Side-chain swaps in a minibinder against bacterial ribonuclease H

Target, bacterial ribonuclease H: MQKKITIYTDGACSGNPGKGGWGAMLMYGDAVRELSGYSPATTNNRMELTAAIEALRALKEPCSVALYSDSSYVVNAFREGWLDRWTRNNWKTAAKKNVENTDLWKQILELTARHTVTFHKVKGHSDNPYNNRCDELARQAIQKKP

Starting minibinder: QSGMSDKEFKKFLLSLFEILIERAKSEEDRRDLEEEKYQLDGSNPERFEEAIEVIEKYIEKLKQ

Backbone model:
Amino acid sequence: MQKKITIYTDGACSGNPGKGGWGAMLMYGDAVRELSGYSPATTNNRMELTAAIEALRALKEPCSVALYSDSSYVVNAFREGWLDRWTRNNWKTAAKKNVENTDLWKQILELTARHTVTFHKVKGHSDNPYNNRCDELARQAIQKKP
Amino acid sequence: QSGMSDKEFKKFLLSLFEILIERAKSEEDRRDLEEEKYQLDGSNPERFEEAIEVIEKYIEKLKQ
């Protein structure tokens, strides 16, 4: 039986493109682990993807994961079948344009093949304390790396 | 007289995608427009020309 992990993620970017940060909370029972990181020149969407990637990469064994993100970009790629199509059509959108951030999408696909992951949308303007903490972690990472 | 920054122009293009999504006549078109909108939102200005081509295609499709 796989461990059941709850993950919250968030990304932030001042400027967009610009300085970015990401935060994640990994929860198993009463245990909580916080992660964060900084990127000097990035976009908000790259930070949202990076948060999910780094959180999943921190798992030391295959897990059952419920991953929460407020990013429709991240969540819809899984829930709307975009990734399934992209992997079959050489990373083109339905309009036959190049998919952005394929370097990160390929990384997250490798991680979701190792774990059992479901993606869940956090509601906008939510009072969710875990999403709020991830936002704080992301913004603090930007401040620490001026 | 007035020029748009890349950030302002991206917001303008994103607003055009929202209009096209709202007026899309099929779920397939709506889904395809949303996919491209999110590509633009996460991109650098080099994506602007591709986004304009998609917008023009779907404006023409609405005229039919």

All structures and binding effects described here were predicted by computation, and none was measured.

1. Versus the starting design, which served as the first parent, the E34->M, R47->H variant was probably the weaker binder. In the parent, binder R47 on helix 3 formed a salt bridge with target E100 and a hydrogen bond to the target N98 backbone, while binder E34 on helix 2 only grazed target N76 and W82. The variant could not be placed reliably. Histidine, shorter and mostly uncharged, may have failed to replace arginine, although either swap could have been responsible.

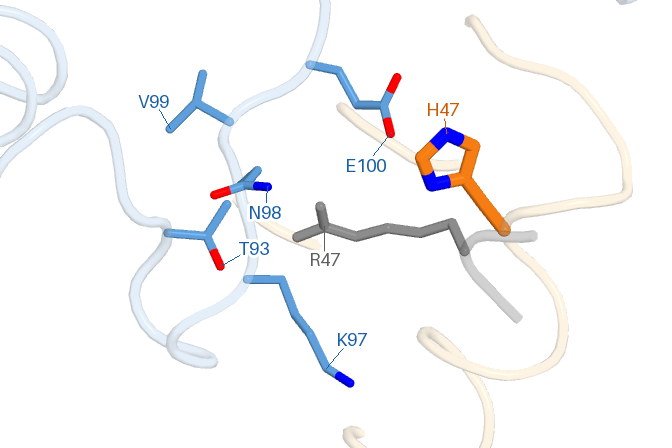
R47->H near target K97, N98 and E100, with the old side chain gray, the new one orange and target residues blue. Each close-up shows one of several predicted models, with close polar atoms joined by dashes; the text follows the consensus of the predictions, so the two can differ.

2. For S43->G with E46->S, the predicted binding verdict was favorable. Binder loop residue S43 had rested against target E100, whereas glycine lightly brushed target N16, T43 and N45. Next to it, binder G42 gained a backbone-to-backbone hydrogen bond with target N45. Binder E36 gained packing on target T93 and A95, and binder Q39 left T93. Position 46 had no stable contact in either form. A more flexible loop and less negative charge were both plausible explanations. This variant became the parent.

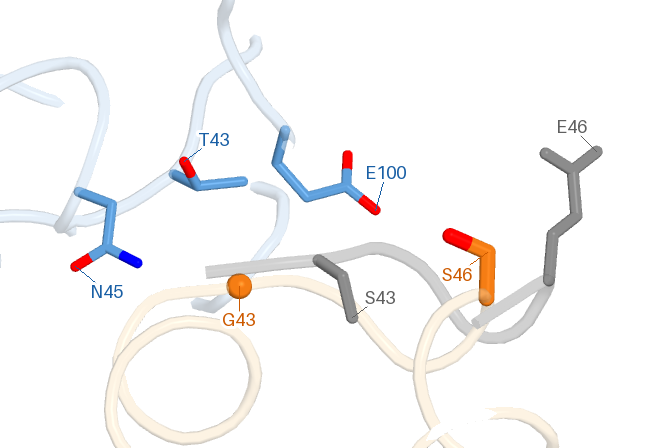
S43->G and E46->S with target T43, N45 and E100.

3. Variant R31->N, E35->D was modelled as a severely compromised binder. Binder E35 on helix 2 had packed against target W82, W86 and T93, paired with target R85, and hydrogen-bonded to target W86 and the A94 backbone. The shorter aspartate kept the W86 hydrogen bond but lost the salt bridge, the A94 bond and the W86 packing, suggesting that the charge needed glutamate's reach. Binder position 31 also exchanged packing on target E80 for faint contact with W82 and R85.

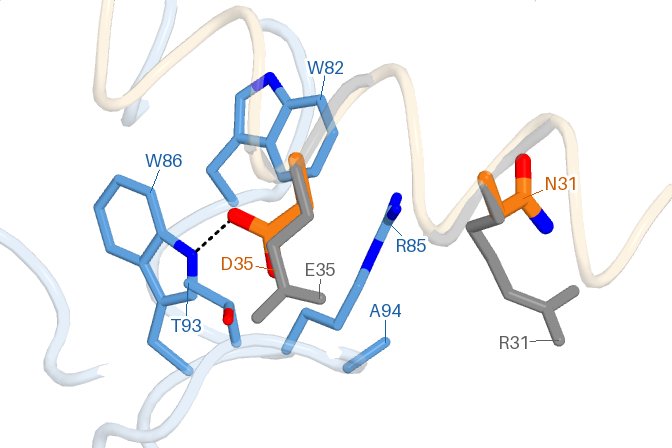
E35->D and R31->N with target W82, R85, W86, T93 and A94, the parent superimposed on the variant's pose.

4. Against the parent, the E22->K, R31->K variant was predicted to be much the weaker binder. Binder position 22 on helix 1 had no lasting target contact. Binder R31 had leaned on target E80, but lysine lay against target R85, bringing two positive charges together. Although binder D32 gained a salt bridge to R85, binder E35 lost its packing on target W86, and binder Y38 lost contact with target N45 and S72. Repulsion may have unsettled helix 2.

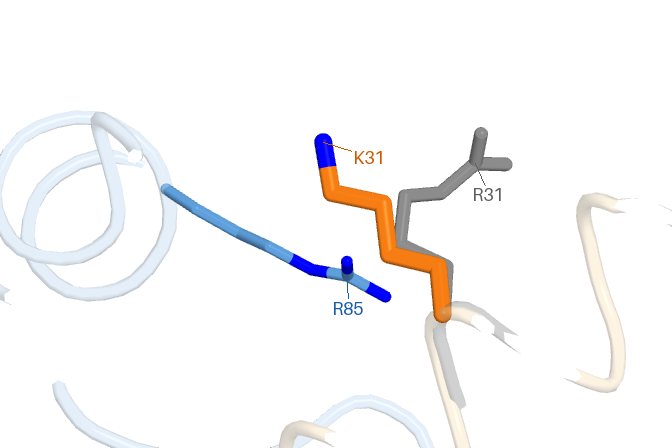
R31->K beside target R85, the parent superimposed on the variant's pose.

5. Looking at E27->A with E34->D, the computed binding verdict was strongly unfavorable. Both swaps lay on binder helix 2, where E27 had no persistent partner and E34 only skimmed target N76 and W82. No dependable pose emerged, and these sparse contacts did not explain so large a loss.

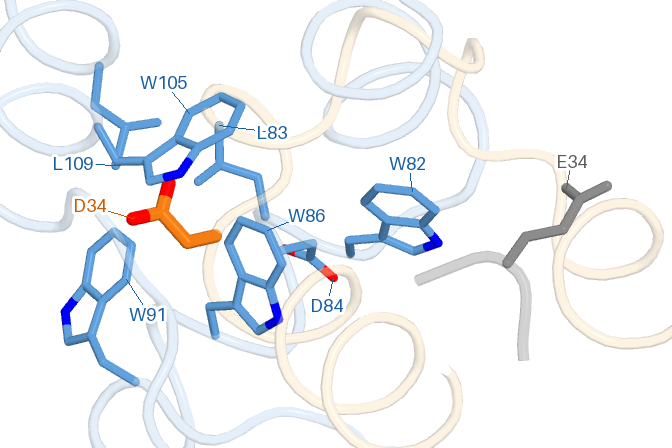
E34->D with target residues including W82 and W86, the variant superimposed on the parent's pose.

6. Variant D41->K, E50->N behaved in the prediction as an improved binder. Binder E50 on helix 3 had packed against target K97 but sat close to the similarly charged target E100. Asparagine kept the packing without the charge, which probably relieved repulsion. Binder position 41 on helix 2 grazed target N16 before and after, and its contribution could not be separated. Both swaps were carried forward.

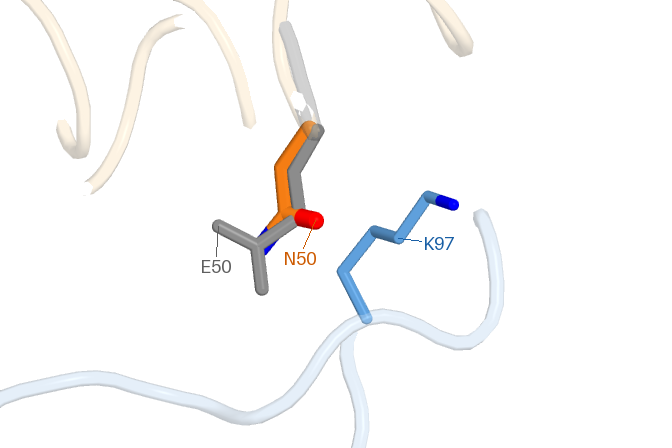
E50->N beside target K97.

7. Compared with the parent, the E36->Q, E53->A variant was expected to bind far more weakly. Binder E36 on helix 2 had hydrogen-bonded to target T93 and packed against T93 and A95, while binder E53 on helix 3 held a salt bridge with target K97. The variant's placement was uncertain. Alanine could not form that bridge, and a neutral amide may have been a poorer hydrogen-bond acceptor than the carboxylate it replaced.

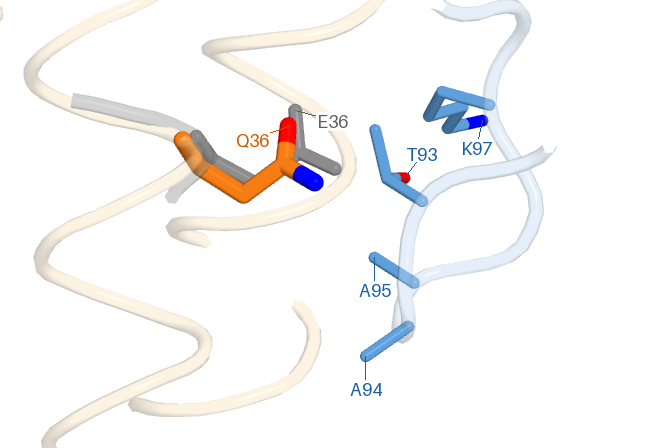
E36->Q with target T93, A94, A95 and K97, the variant superimposed on the parent's pose.

8. For R31->M with D32->L, the predicted binding verdict was neutral. Leucine kept binder position 32 against target A94 and also reached A95, a reasonable match for two small nonpolar side chains. Binder M31, however, only brushed target E80. Binder Q39 also lost its hydrogen bond to the target E100 backbone, and binder V54 left target A95. Gains and losses may have cancelled, and the parent was retained.

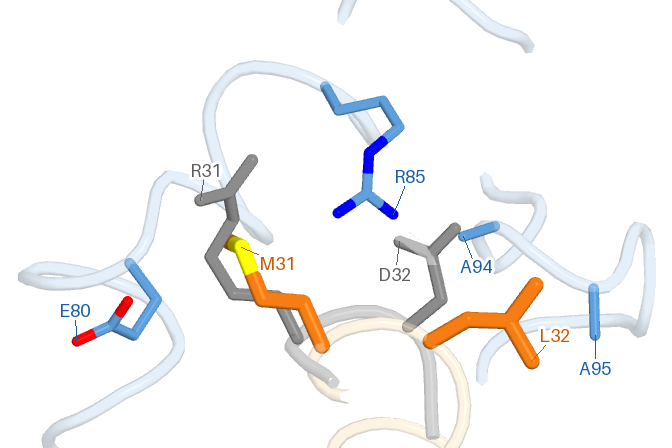
D32->L and R31->M with target E80, R85, A94 and A95.

9. Variant Y38->S, Q39->I was computed to be a heavily compromised binder. Binder Y38 on helix 2 had lain against target S72, Y73 and W82. Serine kept the backbone hydrogen bond to target N45 and still met both aromatic residues, but lost S72. Binder I39 packed against target Y73 and T93, giving up glutamine's hydrogen bond to the target E100 backbone. The new packing apparently could not make up for a missing ring and a missing polar contact.

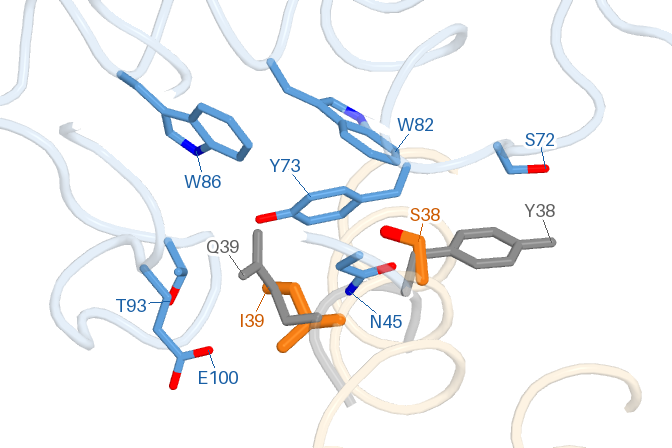
Y38->S and Q39->I with target N45, S72, Y73, W82, T93 and E100.

10. Versus the parent, the G42->T, V54->Q variant was predicted to be the weaker binder by far. Binder G42, at the end of helix 2, had made backbone-to-backbone hydrogen bonds with target N44 and N45, and binder V54 on helix 3 had covered target A95 and K97. Neither replacement held a steady contact. The binder shifted, and its E36 lost the hydrogen bond to target T93. Branched threonine may have obstructed the close backbone approach, while polar glutamine may have fitted poorly where valine had packed.

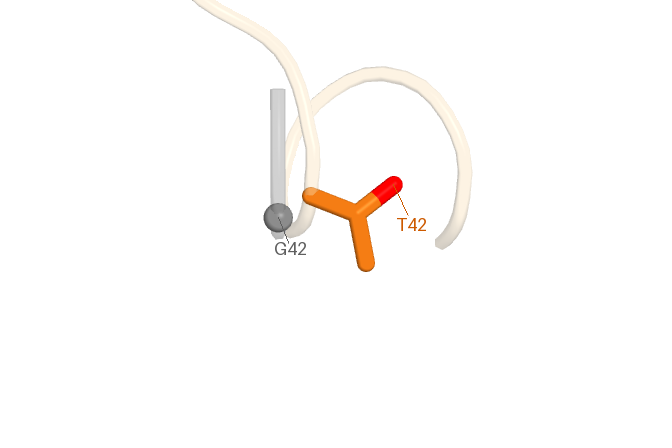
G42->T, the parent superimposed on the variant's pose, with no target residue near enough to draw.

11. Looking at D32->Q with K41->T, the modelled binding verdict was strongly unfavorable. Binder D32 had packed against target A94, and binder K41 had only grazed target N16. The variant gave no trustworthy pose. Threonine's modest helix propensity might have mattered, but the contacts offered no clear explanation.

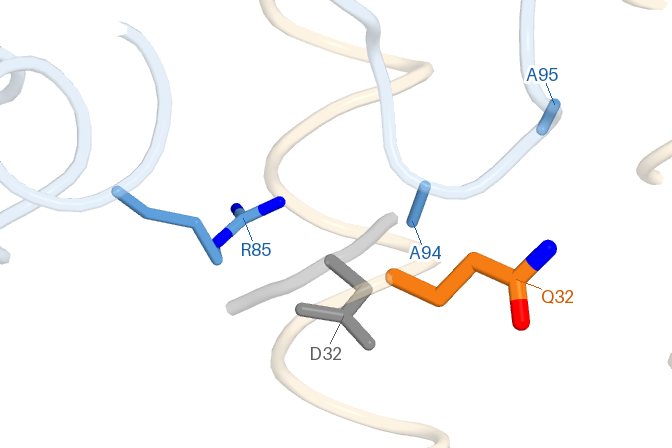
D32->Q with target R85, A94 and A95.

12. Variant N44->S, R47->Y was modelled as an improved binder. Binder Y47 gave up arginine's salt bridge to target E100 and its bond to the target N98 backbone, instead lying against both K97 and E100. The broad ring probably suited the aliphatic stretches of those side chains. Binder loop position 44 went from packing on target P17 to light contact with N16, P17 and T43. Binder E35, E36 and Q39 added contacts with target A94, A95 and T93, respectively, while binder R31 loosened from target E80. The swaps were not tested separately, and both entered the new parent.

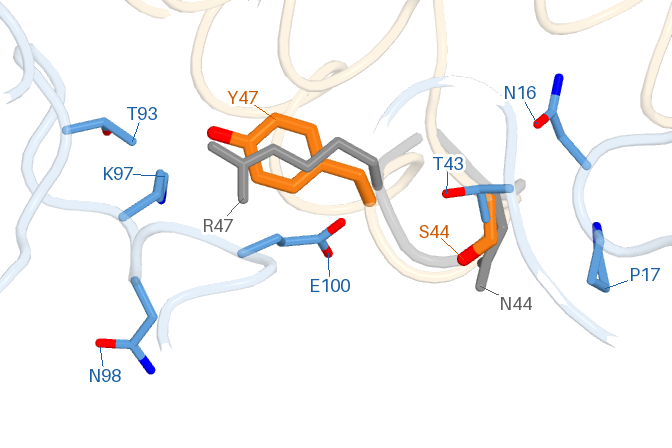
R47->Y and N44->S with target N16, P17, T43, K97, N98 and E100.

13. Against this parent, the S15->D, R31->K variant was expected to be a much weaker binder. Binder position 15 on helix 1 made no stable target contact. Binder K31 again settled against the positively charged target R85, and binder D32 again paired with that arginine. Binder E35 lost packing on target W86 and A94, and the binder Y38 backbone lost its bond to target N45. The resemblance to variant 4, with a different companion swap, made R31->K the likely cause.

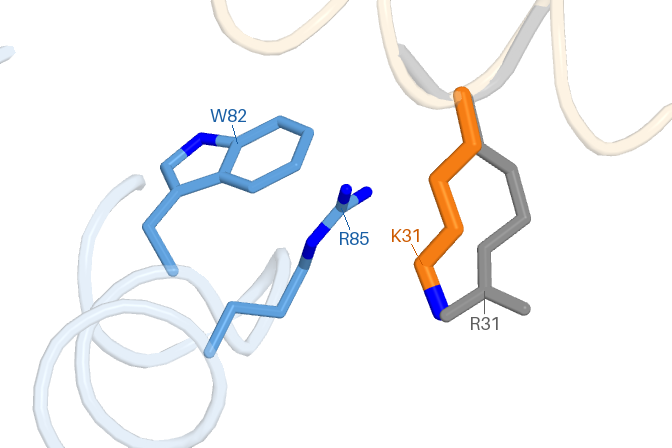
R31->K with target W82 and R85, the parent superimposed on the variant's pose.

14. For Y38->N with S44->H, the computed binding verdict was unfavorable. Binder N38 still touched target Y73 and W82 and hydrogen-bonded to the Y73 backbone, but lost target S72 and N45. Binder H44 packed against target P17 and T43. The backbone at binder K41 and G42 gained bonds to target N45, while G42 lost its bond to target N44. These added contacts seemed insufficient to offset the losses, which included the tyrosine ring.

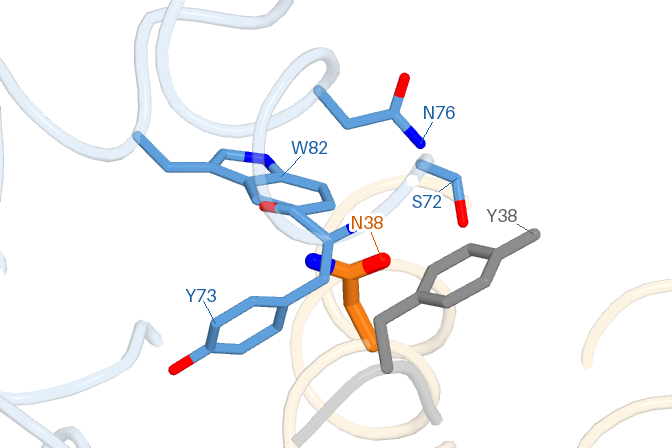
Y38->N with target S72, Y73, N76 and W82.

15. Variant Y38->S, Q39->I, now made on the Y47 parent, behaved in the prediction as a compromised binder. Of tyrosine's partners, binder S38 kept only target W82. Binder I39 packed against target Y73 and T93 and bonded through its backbone to target N45, but binder E35 and E36 both lost their packing on T93. The penalty was smaller than in variant 9, though again consistent with a preference for a large side chain at position 38.

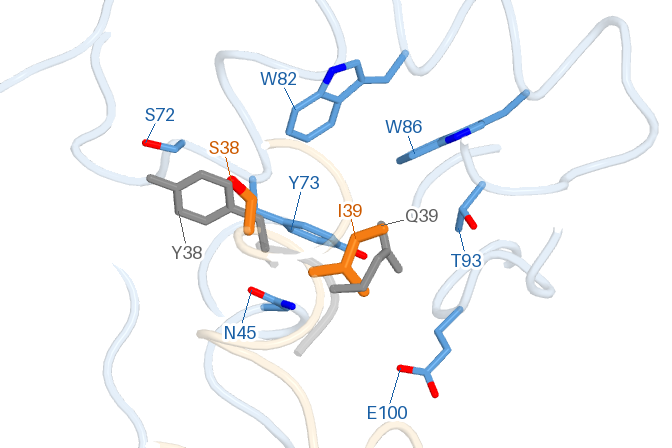
Q39->I and Y38->S with target N45, S72, Y73, W82 and T93.

16. Compared with the parent, the E36->F, G42->H variant was predicted to bind far more weakly. Binder E36 had hydrogen-bonded to target T93 and the A95 backbone, which a phenylalanine side chain could not do. Histidine added bulk where binder G42 had met the backbone of target N44 and N45. With no reliable pose for the variant, lost bonds and crowding both remained inferences.

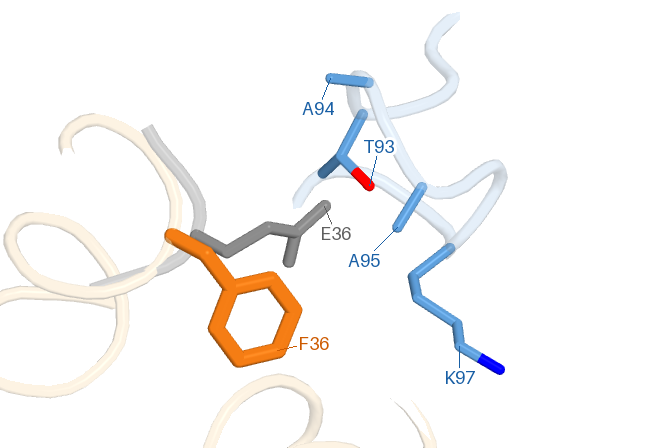
E36->F with target T93, A94, A95 and K97, the variant superimposed on the parent's pose.

17. Looking at S46->K with N50->D, the modelled binding verdict was unfavorable. In this parent, binder S46 on helix 3 hydrogen-bonded to target E100. Lysine, despite its complementary charge, found no lasting partner. Binder D50 still packed against target K97 but restored the negative charge removed in variant 6, possibly renewing repulsion from target E100. Binder E35 and Q39 also lost packing on target A94 and T93, respectively.

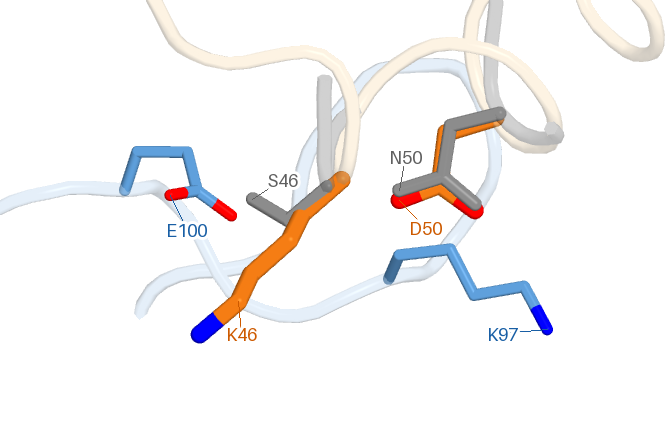
N50->D and S46->K with target K97 and E100.

18. Variant G43->Q, Y47->K was computed to be a severely compromised binder. Binder G43 had sat lightly against target N16, T43 and N45, and binder Y47 had spanned target K97 and E100. The variant could not be positioned with confidence. Glutamine may have restricted the loop, and lysine offered neither tyrosine's ring nor the flat guanidinium group of the earlier arginine. The parent was kept.

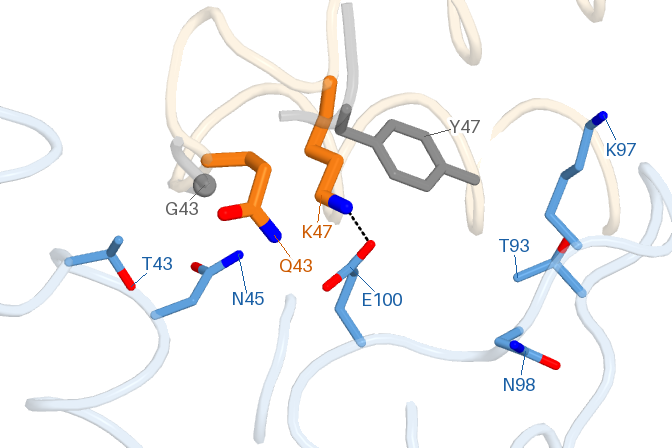
Y47->K and G43->Q with target T43, N45, K97 and E100.

The best design overall was variant 12, carrying D41->K, S43->G, N44->S, E46->S, R47->Y and E50->N. It was predicted to bind far better than the starting design, and its interface was modelled with confidence.

Final sequence: QSGMSDKEFKKFLLSLFEILIERAKSEEDRRDLEEEKYQLKGGSPSYFENAIEVIEKYIEKLKQ

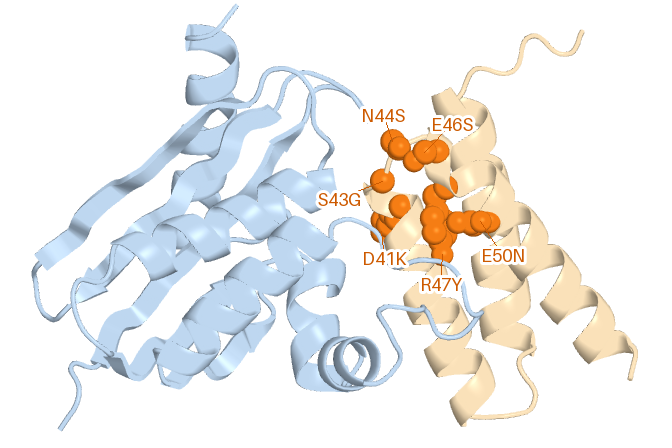
The whole final complex, with the target pale blue, the binder pale orange and side chains that differ from the start as orange spheres.

Because the swaps came in pairs, preferences at single positions remained inferences. On binder helix 2, the predictions favored a full-length glutamate at 35 to reach target R85, W86 and A94, and another at 36 to bond with target T93 and A95. They favored a large aromatic residue at binder 38 against target S72, Y73 and W82, with binder Q39 beside target T93. Glycines at binder 42 and 43 appeared to let the backbone approach target N44 and N45.

On binder helix 3, the predictions favored neutral residues around target K97 and E100: a small hydrogen-bonding serine at 46, a tyrosine ring at 47 and an amide at 50. Binder E53 supplied the salt bridge to K97, and nonpolar V54 packed against target A95 and K97. The predictions disfavored designs with lysine at binder 31 beside target R85, a shortened acid at 35, loss of the acid at 36, a small residue at 38, added bulk at 42 or 43, or a negative charge at 50 near target E100.